Interviewer: This site mixes exposed hydrophobic side chains, a strand edge able to form hydrogen bonds, and scattered charges. How does a small protein cover the greasy parts while keeping the polar groups satisfied? The target is the StbD replicon stabilization protein of Enterobacterales, the antitoxin to StbE.

Its sequence is: MPNIIHSHVTASVSELKKNPMATVSAGDGYPVVILNRNQPAFYCVPADLYEQMLEHIGDQGLVELIKQKLVR

The starting 89-residue minibinder is: MKKKLIRNVKRVIKGLKKVLKIKREKGEPSKVPAETNANIANAILITPPEDDSKENVKAILDFLKGFSPETLEKVIAQQERFLRRLKSQ

The predicted pose of the binder on its target:
Amino acid sequence: MPNIIHSHVTASVSELKKNPMATVSAGDGYPVVILNRNQPAFYCVPADLYEQMLEHIGDQGLVELIKQKLVR
Amino acid sequence: MKKKLIRNVKRVIKGLKKVLKIKREKGEPSKVPAETNANIANAILITPPEDDSKENVKAILDFLKGFSPETLEKVIAQQERFLRRLKSQ
């Protein structure tokens, strides 16, 4: 996969239920977007990443930063 | 802006407490392996910040209802900590 330079990890709700550990781990330290009916429903954010974001950014900025990390 | 996120976090916490109460009354075991339970307890599940829909909260709750009471307690604690942070700023 030579063209994957900024991965965007997504998984369906069904995939998350079937294999939660693999789905969360697929983010490799970055948030995973959970899709319901092909629409973003929620994010799985690693706790250590979440704590780092809170330390450096205010509450509203936290959600924006999570979205930015998904674009990488 | 963050008012919708705060509302949805509150909905997740409330829903999880109801799920936890039901699980303790029924005594059903977790369908998820113990290692997977630990991984989900180390993740924060949040709705999109501008979401005004109960569907996404329901999606979180529907996923989490399969976990052990111990894991749900940890998730609730993380969500409450997140909520406190959101309200303080």
């Amino acid at each position: 996969m030579p063209n994957i330079i900024h991965s965007h990890v997504t998984a369906s709700v069904s995939e998350l239920k079937k294999n939660p550990m693999a789905t969360v781990s697929a983010g490799d330290g970055y948030p995973v977007v959970i899709l319901n009916r092909n629409q973003p429903a929620f994010y799985c954010v690693p706790a250590d990443l979440y704590e780092q974001m809170l330390e450096h950014i205010g509450d509203q900025g936290l959600v924006e930063l999570i979205k930015q990390k998904l674009v990488r | 802006m963050k008012k919708k996120l705060i509302r949805n976090v509150k909905r997740v916490i409330k829903g999880l407490k109801k799920v936890l109460k039901i699980k303790r009354e029924k005594g059903e075991p977790s369908k998820v392996p113990a290692e997977t339970n630990a991984n989900i307890a180390n993740a924060i599940l949040i709705t999109p910040p501008e979401d005004d829909s109960k569907e996404n909260v329901k999606a979180i709750l529907d996923f989490l209802k399969g976990f052990s009471p111990e894991t749900l307690e940890k998730v609730i604690a993380q969500q409450e900590r997140f909520l406190r942070r959101l309200k303080s700023q």

Designer: We can compare mutants with the baseline, meaning the best design so far. Every structure and outcome here reflects a prediction model's picture of the interface, and none is a laboratory measurement.

Interviewer: Take the binder swaps N39→A/I60→V. N39, in helix 2, only grazes target M21 and S25, while I60, in helix 3, rests on target F42.

Designer: The mutant ranks about level, so the baseline stays. A39 meets target M21 and V60 keeps target F42, but binder T36 loses M21. These small changes may offset each other.

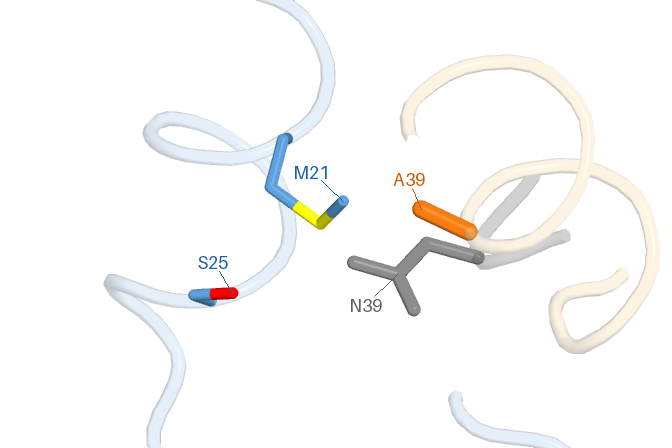
N39→A near target M21 and S25, with the old side chain gray, the new one orange and target residues blue. Throughout, dashed lines are the polar contacts of just the one model drawn; the text goes by what most predictions agree on, which may be fewer bonds.

Interviewer: What about R85→V/L86→F in helix 4? R85 lies against target L54 and forms a salt bridge with target D59, which L86 just brushes.

Designer: Predicted affinity is essentially unchanged, and neither swap is kept. V85 holds target L54, F86 reaches target L62, and binder Q89 picks up target G58. Added packing may compensate for the lost salt bridge.

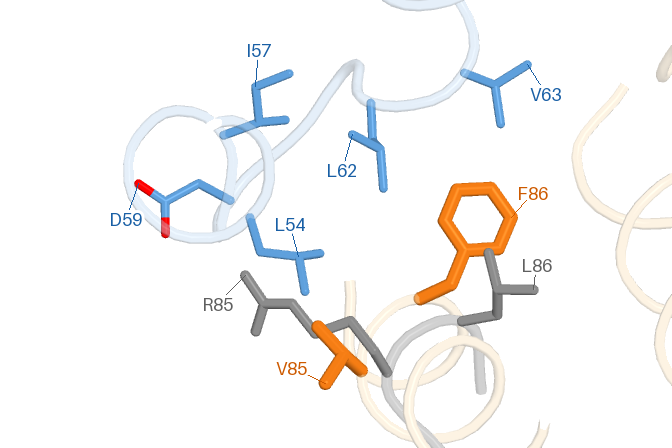
R85→V/L86→F with target L54, I57, D59, L62 and V63.

Interviewer: M1→L/R85→H changes that arginine again, along with a loop residue that has no stable target contact.

Designer: Computed binding holds about steady, as does the baseline. L1 touches target V63, while H85 retains target L54 without the salt bridge, and binder T36 loses target M21. Both mutants suggest the bridge is replaceable.

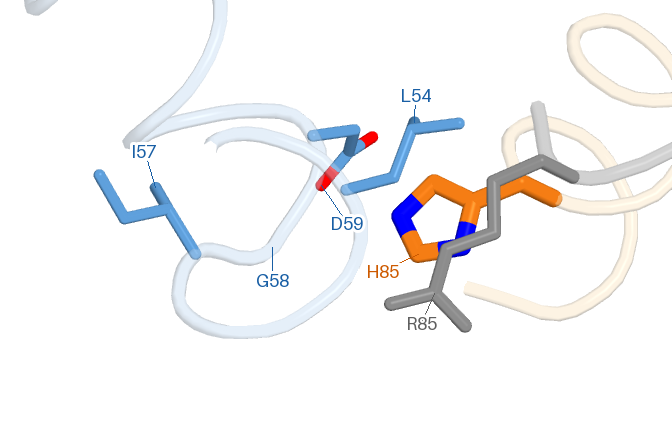
R85→H beside target L54, I57, G58 and D59.

Interviewer: And P48→L/Q89→R? Both sit in loops, P48 against target A41 and Y43, and Q89 against target D59.

Designer: They roughly tie with the baseline and are set aside. L48 adds target P40, and binder N56 hydrogen-bonds to the backbone of target A41. However, R89 only skims the target and binder T36 loses target M21, so gains and losses plausibly cancel.

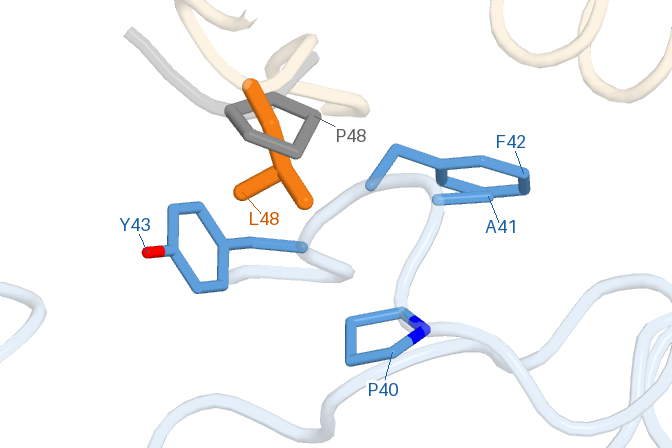
P48→L with target P40, A41, F42 and Y43.

Interviewer: I44→V trims the binder's strand. I44 pairs its backbone with target V45 and packs against that residue and target Y50.

Designer: The ranking hardly moves, so isoleucine stays. V44 loses the packing with target V45 but keeps the backbone bond and target Y50. Both side chains are beta-branched and suit strands, which probably explains the tolerance.

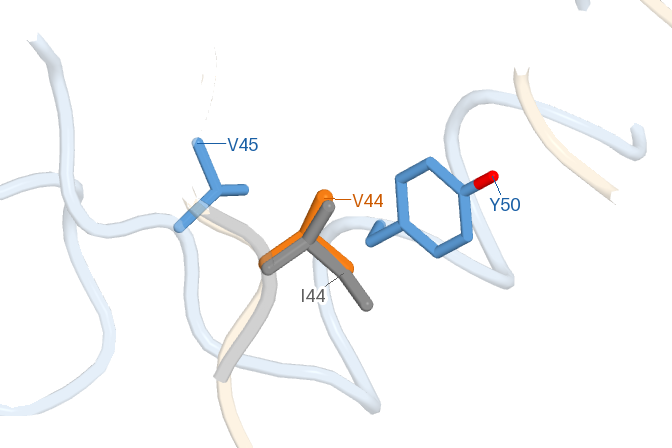
I44→V next to target V45 and Y50.

Interviewer: P48→M/F63→L replaces the proline beside target A41 and Y43, plus a helix 3 ring lying on target L16 and P20.

Designer: It is about equal by the score and is not carried forward. M48 spans target P40 through Y43, and L63 touches target V13, L16 and K17. Binder N39 and I40 now meet target P20, perhaps covering for the missing ring.

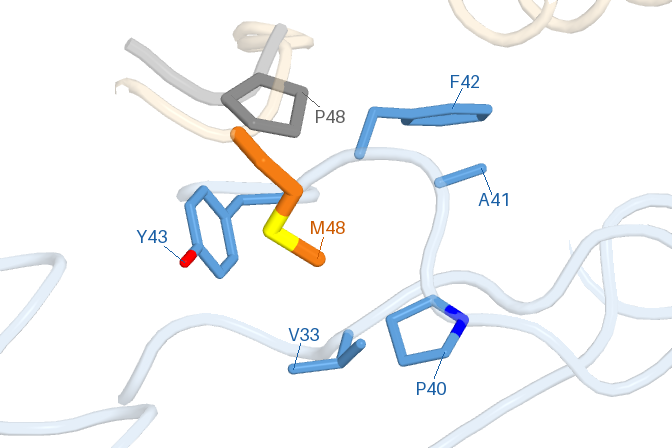
P48→M among target V33, P40, A41, F42 and Y43.

Interviewer: How does T47→L/N56→W fare? T47, on the strand, lightly touches target A41 and F42, and N56, in helix 3, sits against that same alanine.

Designer: It ranks lower and is dropped. The model cannot place this binder with confidence, so contacts offer no explanation. Tryptophan might be too bulky there, but either swap could be responsible.

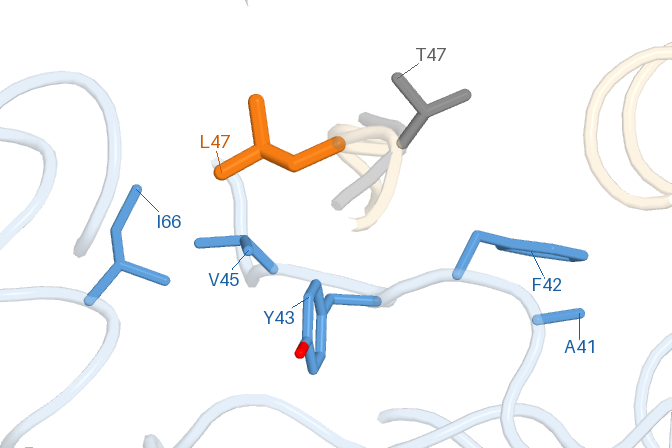
T47→L with target A41, F42, Y43, V45 and I66.

Interviewer: Consider T36→V/I46→R. T36, in helix 2, contacts target P20 and M21. I46 pairs its backbone with target Y43 and packs against target Y43 and V45.

Designer: Predicted affinity decreases sharply, and the baseline stands. No reliable pose emerges. I suspect the cost of putting arginine's charge into a hydrophobic strand contact, though that swap is not isolated.

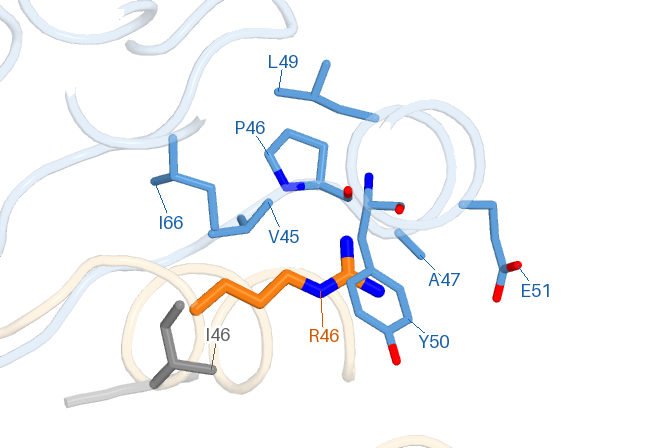
I46→R overlaid on the earlier design's pose, near target V45, P46, Y50 and I66.

Interviewer: V32→Y alters a loop residue with no consistent target contact.

Designer: Computed binding goes up, and this becomes the baseline. Y32 lies on target P20 and hydrogen-bonds to the backbone of target K17. Tyrosine seems to supply reach that valine lacks, with a ring suited to proline and a hydroxyl suited to exposed backbone.

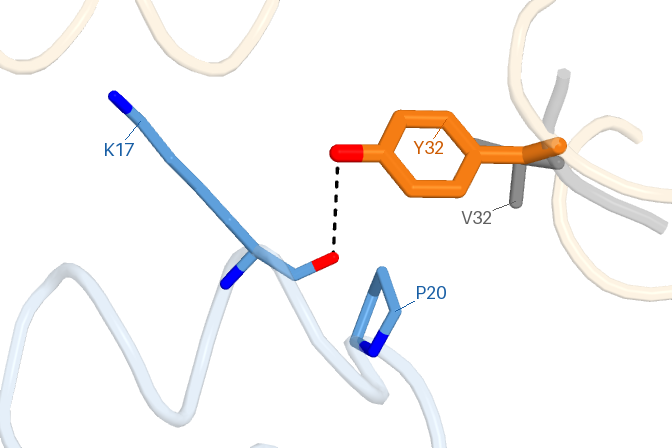
V32→Y beside target K17 and P20.

Interviewer: What happens with I60→V/F63→D? In this baseline, I60 touches target F42, and F63 covers target L16, K17 and P20.

Designer: The mutant is far inferior by the score and is discarded, with no trustworthy pose. Since V60 is tolerated in an earlier pair, aspartate is the likelier cause. Unlike phenylalanine or leucine, it would bring a charge onto a largely nonpolar patch.

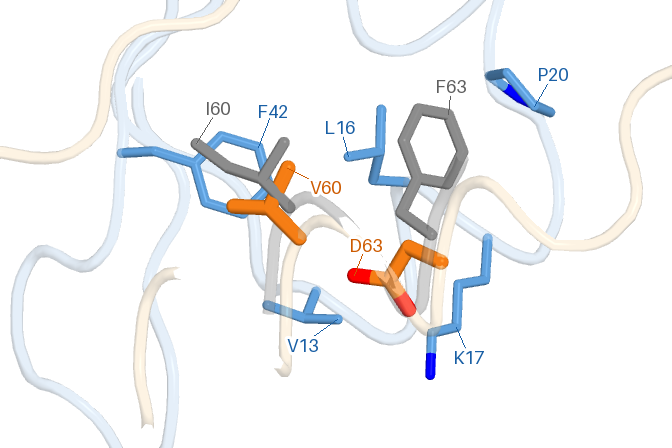
I60→V/F63→D overlaid on the earlier design's pose, with target V13, L16, K17, P20 and F42.

Interviewer: Then N39→F/A43→E. N39 grazes target M21, and A43, in the loop before the strand, skims target V24, V45, P46 and A47.

Designer: This ranks higher, and both swaps enter the baseline. F39 covers target M21 and V24, and the pose shifts. The backbone bond to target A47 passes from binder N42 to E43, and the one to target V45 from binder I44 to L45. The ring's packing or the new strand register could explain the gain, so neither swap gets sole credit.

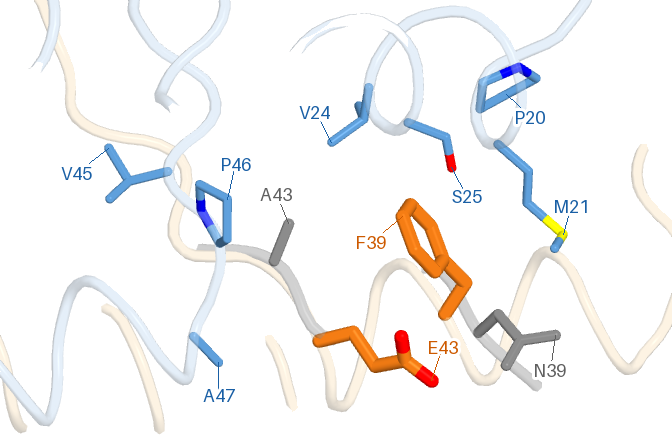
N39→F/A43→E with target M21, V24, V45, P46 and A47.

Interviewer: M1→E/Y32→E puts acids in two loops. M1 has no steady partner, while Y32 packs against target K17 and P20 and bonds to the lysine's backbone.

Designer: Computed binding goes down steeply, so neither is kept. The binder's placement becomes uncertain. Losing the tyrosine's contacts is the likely cause, despite the nearby positive charge, although E1 may contribute.

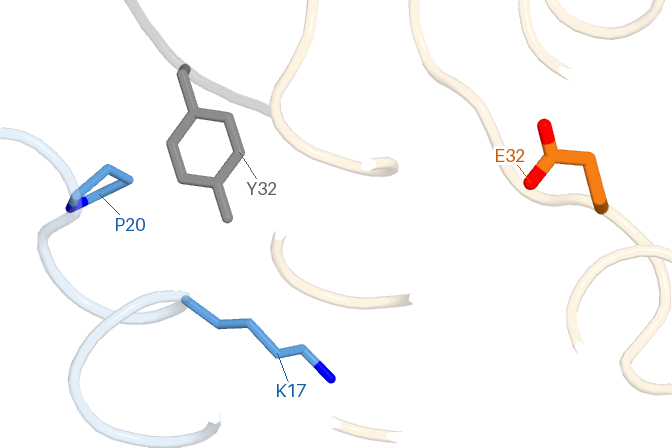
Y32→E overlaid on the earlier design's pose, beside target K17 and P20.

Interviewer: And N56→R/I60→F in helix 3, where the old residues rest on target A41 and F42 respectively?

Designer: Predicted affinity decreases, leaving the baseline in place. Both contacts persist, and R56 adds a hydrogen bond to the backbone of target P40. Elsewhere, binder I40 gains target P20 and binder Q89 loses target I57. The contacts do not clearly explain the decline.

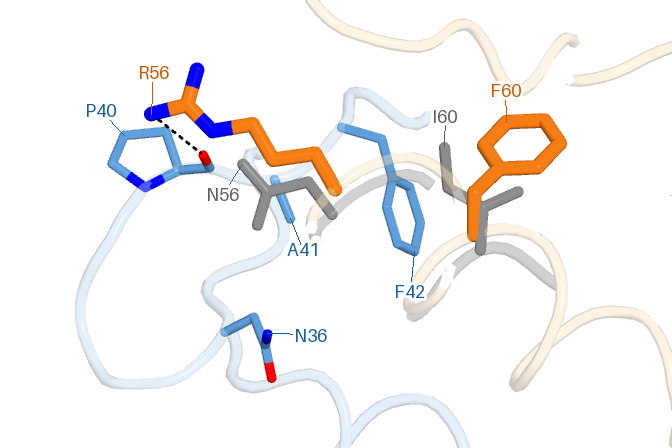
N56→R/I60→F with target N36, P40, A41 and F42.

Interviewer: L45→V/T47→I changes the strand. L45 pairs with target V45 and touches target Y50, while T47 pairs with target Y43 and touches target I66.

Designer: The pair is superior by the score and is carried forward. Those contacts all remain, and I47 adds packing against target Y43 and Y50. Binder I40 also meets target P20, and binder N56 hydrogen-bonds to target N36. Nonpolar, beta-branched residues probably support the strand while covering the aromatic surface.

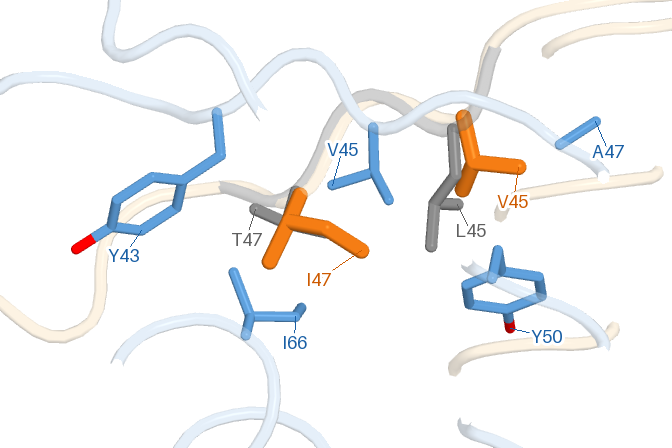
L45→V/T47→I against target Y43, V45, A47, Y50 and I66.

Interviewer: What of L5→I/N42→Y? L5, in helix 1, just reaches target V63, and N42, in helix 2, brushes target A47.

Designer: There is no appreciable change in rank, and the baseline remains. Both new residues make the same glancing contacts, suggesting that these side chains are peripheral in this pose.

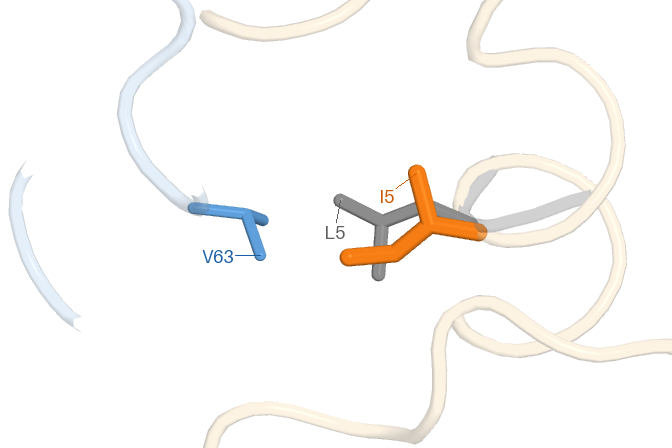
L5→I near target V63.

Interviewer: Take I44→V/F63→W. I44 now lies against target V24 and C44, and F63 against target L16, K17 and P20.

Designer: Predicted affinity increases, and both swaps join the baseline. V44 keeps its partners, while W63 holds the old patch and extends to target F42 and C44. Binder T36 loses target M21, and binder I46 loses target F42. The larger ring plausibly drives the gain, but the earlier neutral I44→V precedes the pose shift and cannot settle that.

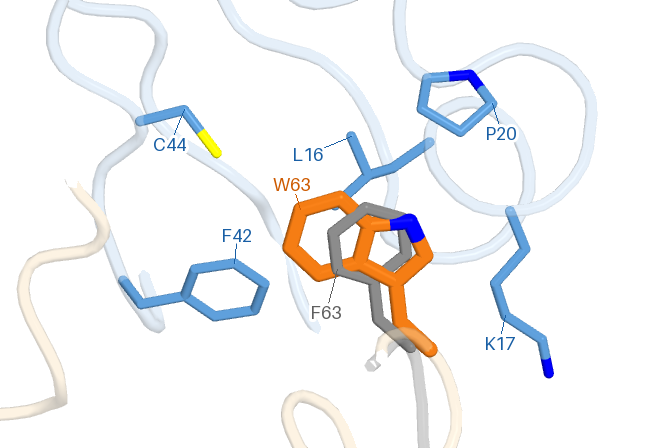
F63→W among target L16, K17, P20, F42 and C44.

Interviewer: I47→Y replaces a strand residue that pairs with target Y43 and packs against target Y43 and I66.

Designer: That ranks lower, so I47 stays. Y47 keeps the same partners, and binder Q89 gains contacts with target D59 and Q60, which leaves the drop unexplained. A compact, branched side chain may simply fit better.

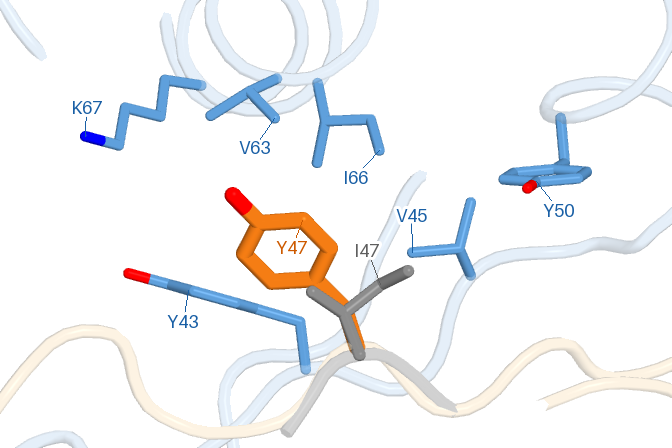
I47→Y with target Y43, V45, Y50, V63, I66 and K67.

Interviewer: How about I40→E, in helix 2, where isoleucine rests on target P20?

Designer: Computed binding goes down a long way, and the swap is rejected. E40 finds no stable partner. Binder Y32 loses its bond to target K17, binder E35 loses target M21, and binder T36 loses target P20. Binder E50 also sits near the like-charged target E64. A charge here apparently unsettles the surrounding hydrophobic patch.

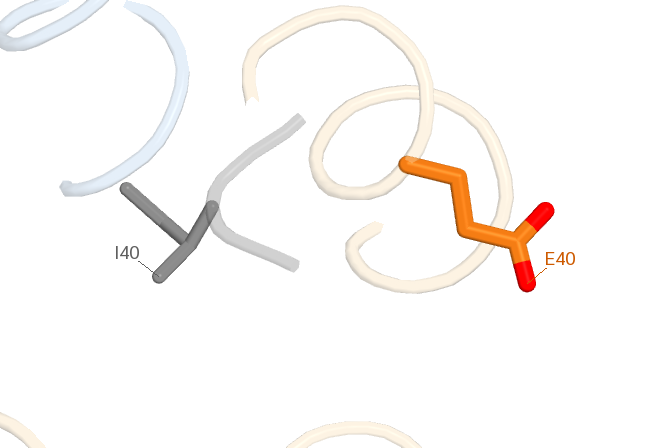
I40→E with the old binder overlaid on the new pose and no target residue close enough to draw.

Interviewer: Which design is best overall?

Designer: The one carrying V32→Y/N39→F/A43→E/I44→V/L45→V/T47→I/F63→W. It ranks far higher than the start, with a confidently predicted interface.

Its sequence is: MKKKLIRNVKRVIKGLKKVLKIKREKGEPSKYPAETNAFIANEVVIIPPEDDSKENVKAILDWLKGFSPETLEKVIAQQERFLRRLKSQ

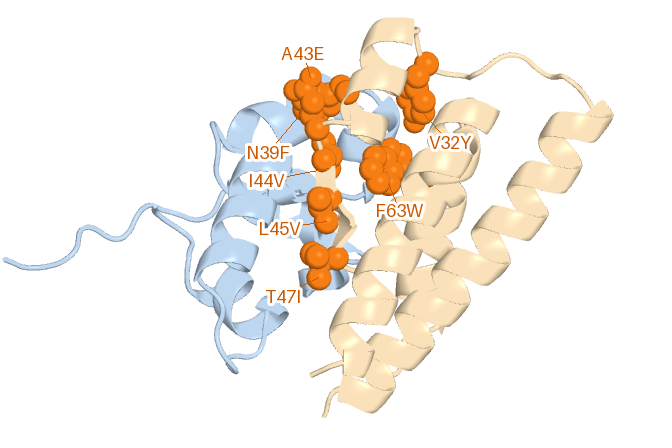
The whole final complex, with the target pale blue, the binder pale orange and side chains that differ from the start as orange spheres.

Interviewer: So what does this target want from a binder?

Designer: The predictions favor aromatic cover for its helical patch: binder Y32 on target K17 and P20, binder F39 on target M21 and V24, and binder W63 reaching from target L16 to F42 and C44, with nonpolar I40 alongside. They also favor backbone pairing from binder positions 43, 45 and 47 to target A47, V45 and Y43, with compact, beta-branched hydrophobic side chains at binder 44, 45 and 47.

Around that core, binder I60 rests on target F42 and binder F82 on target Y50 and L62. Binder E50, E55 and D62 form modelled salt bridges with target K67, R37 and K17, though no mutant tests them.

The predictions argue against an acid at binder position 40 and tyrosine at 47. From paired swaps, they also caution against acids at 32 and 63, arginine at 46 in the starting pose, and bulky residues at 56. They favor keeping charge at the rim and close-fitting nonpolar side chains in the middle.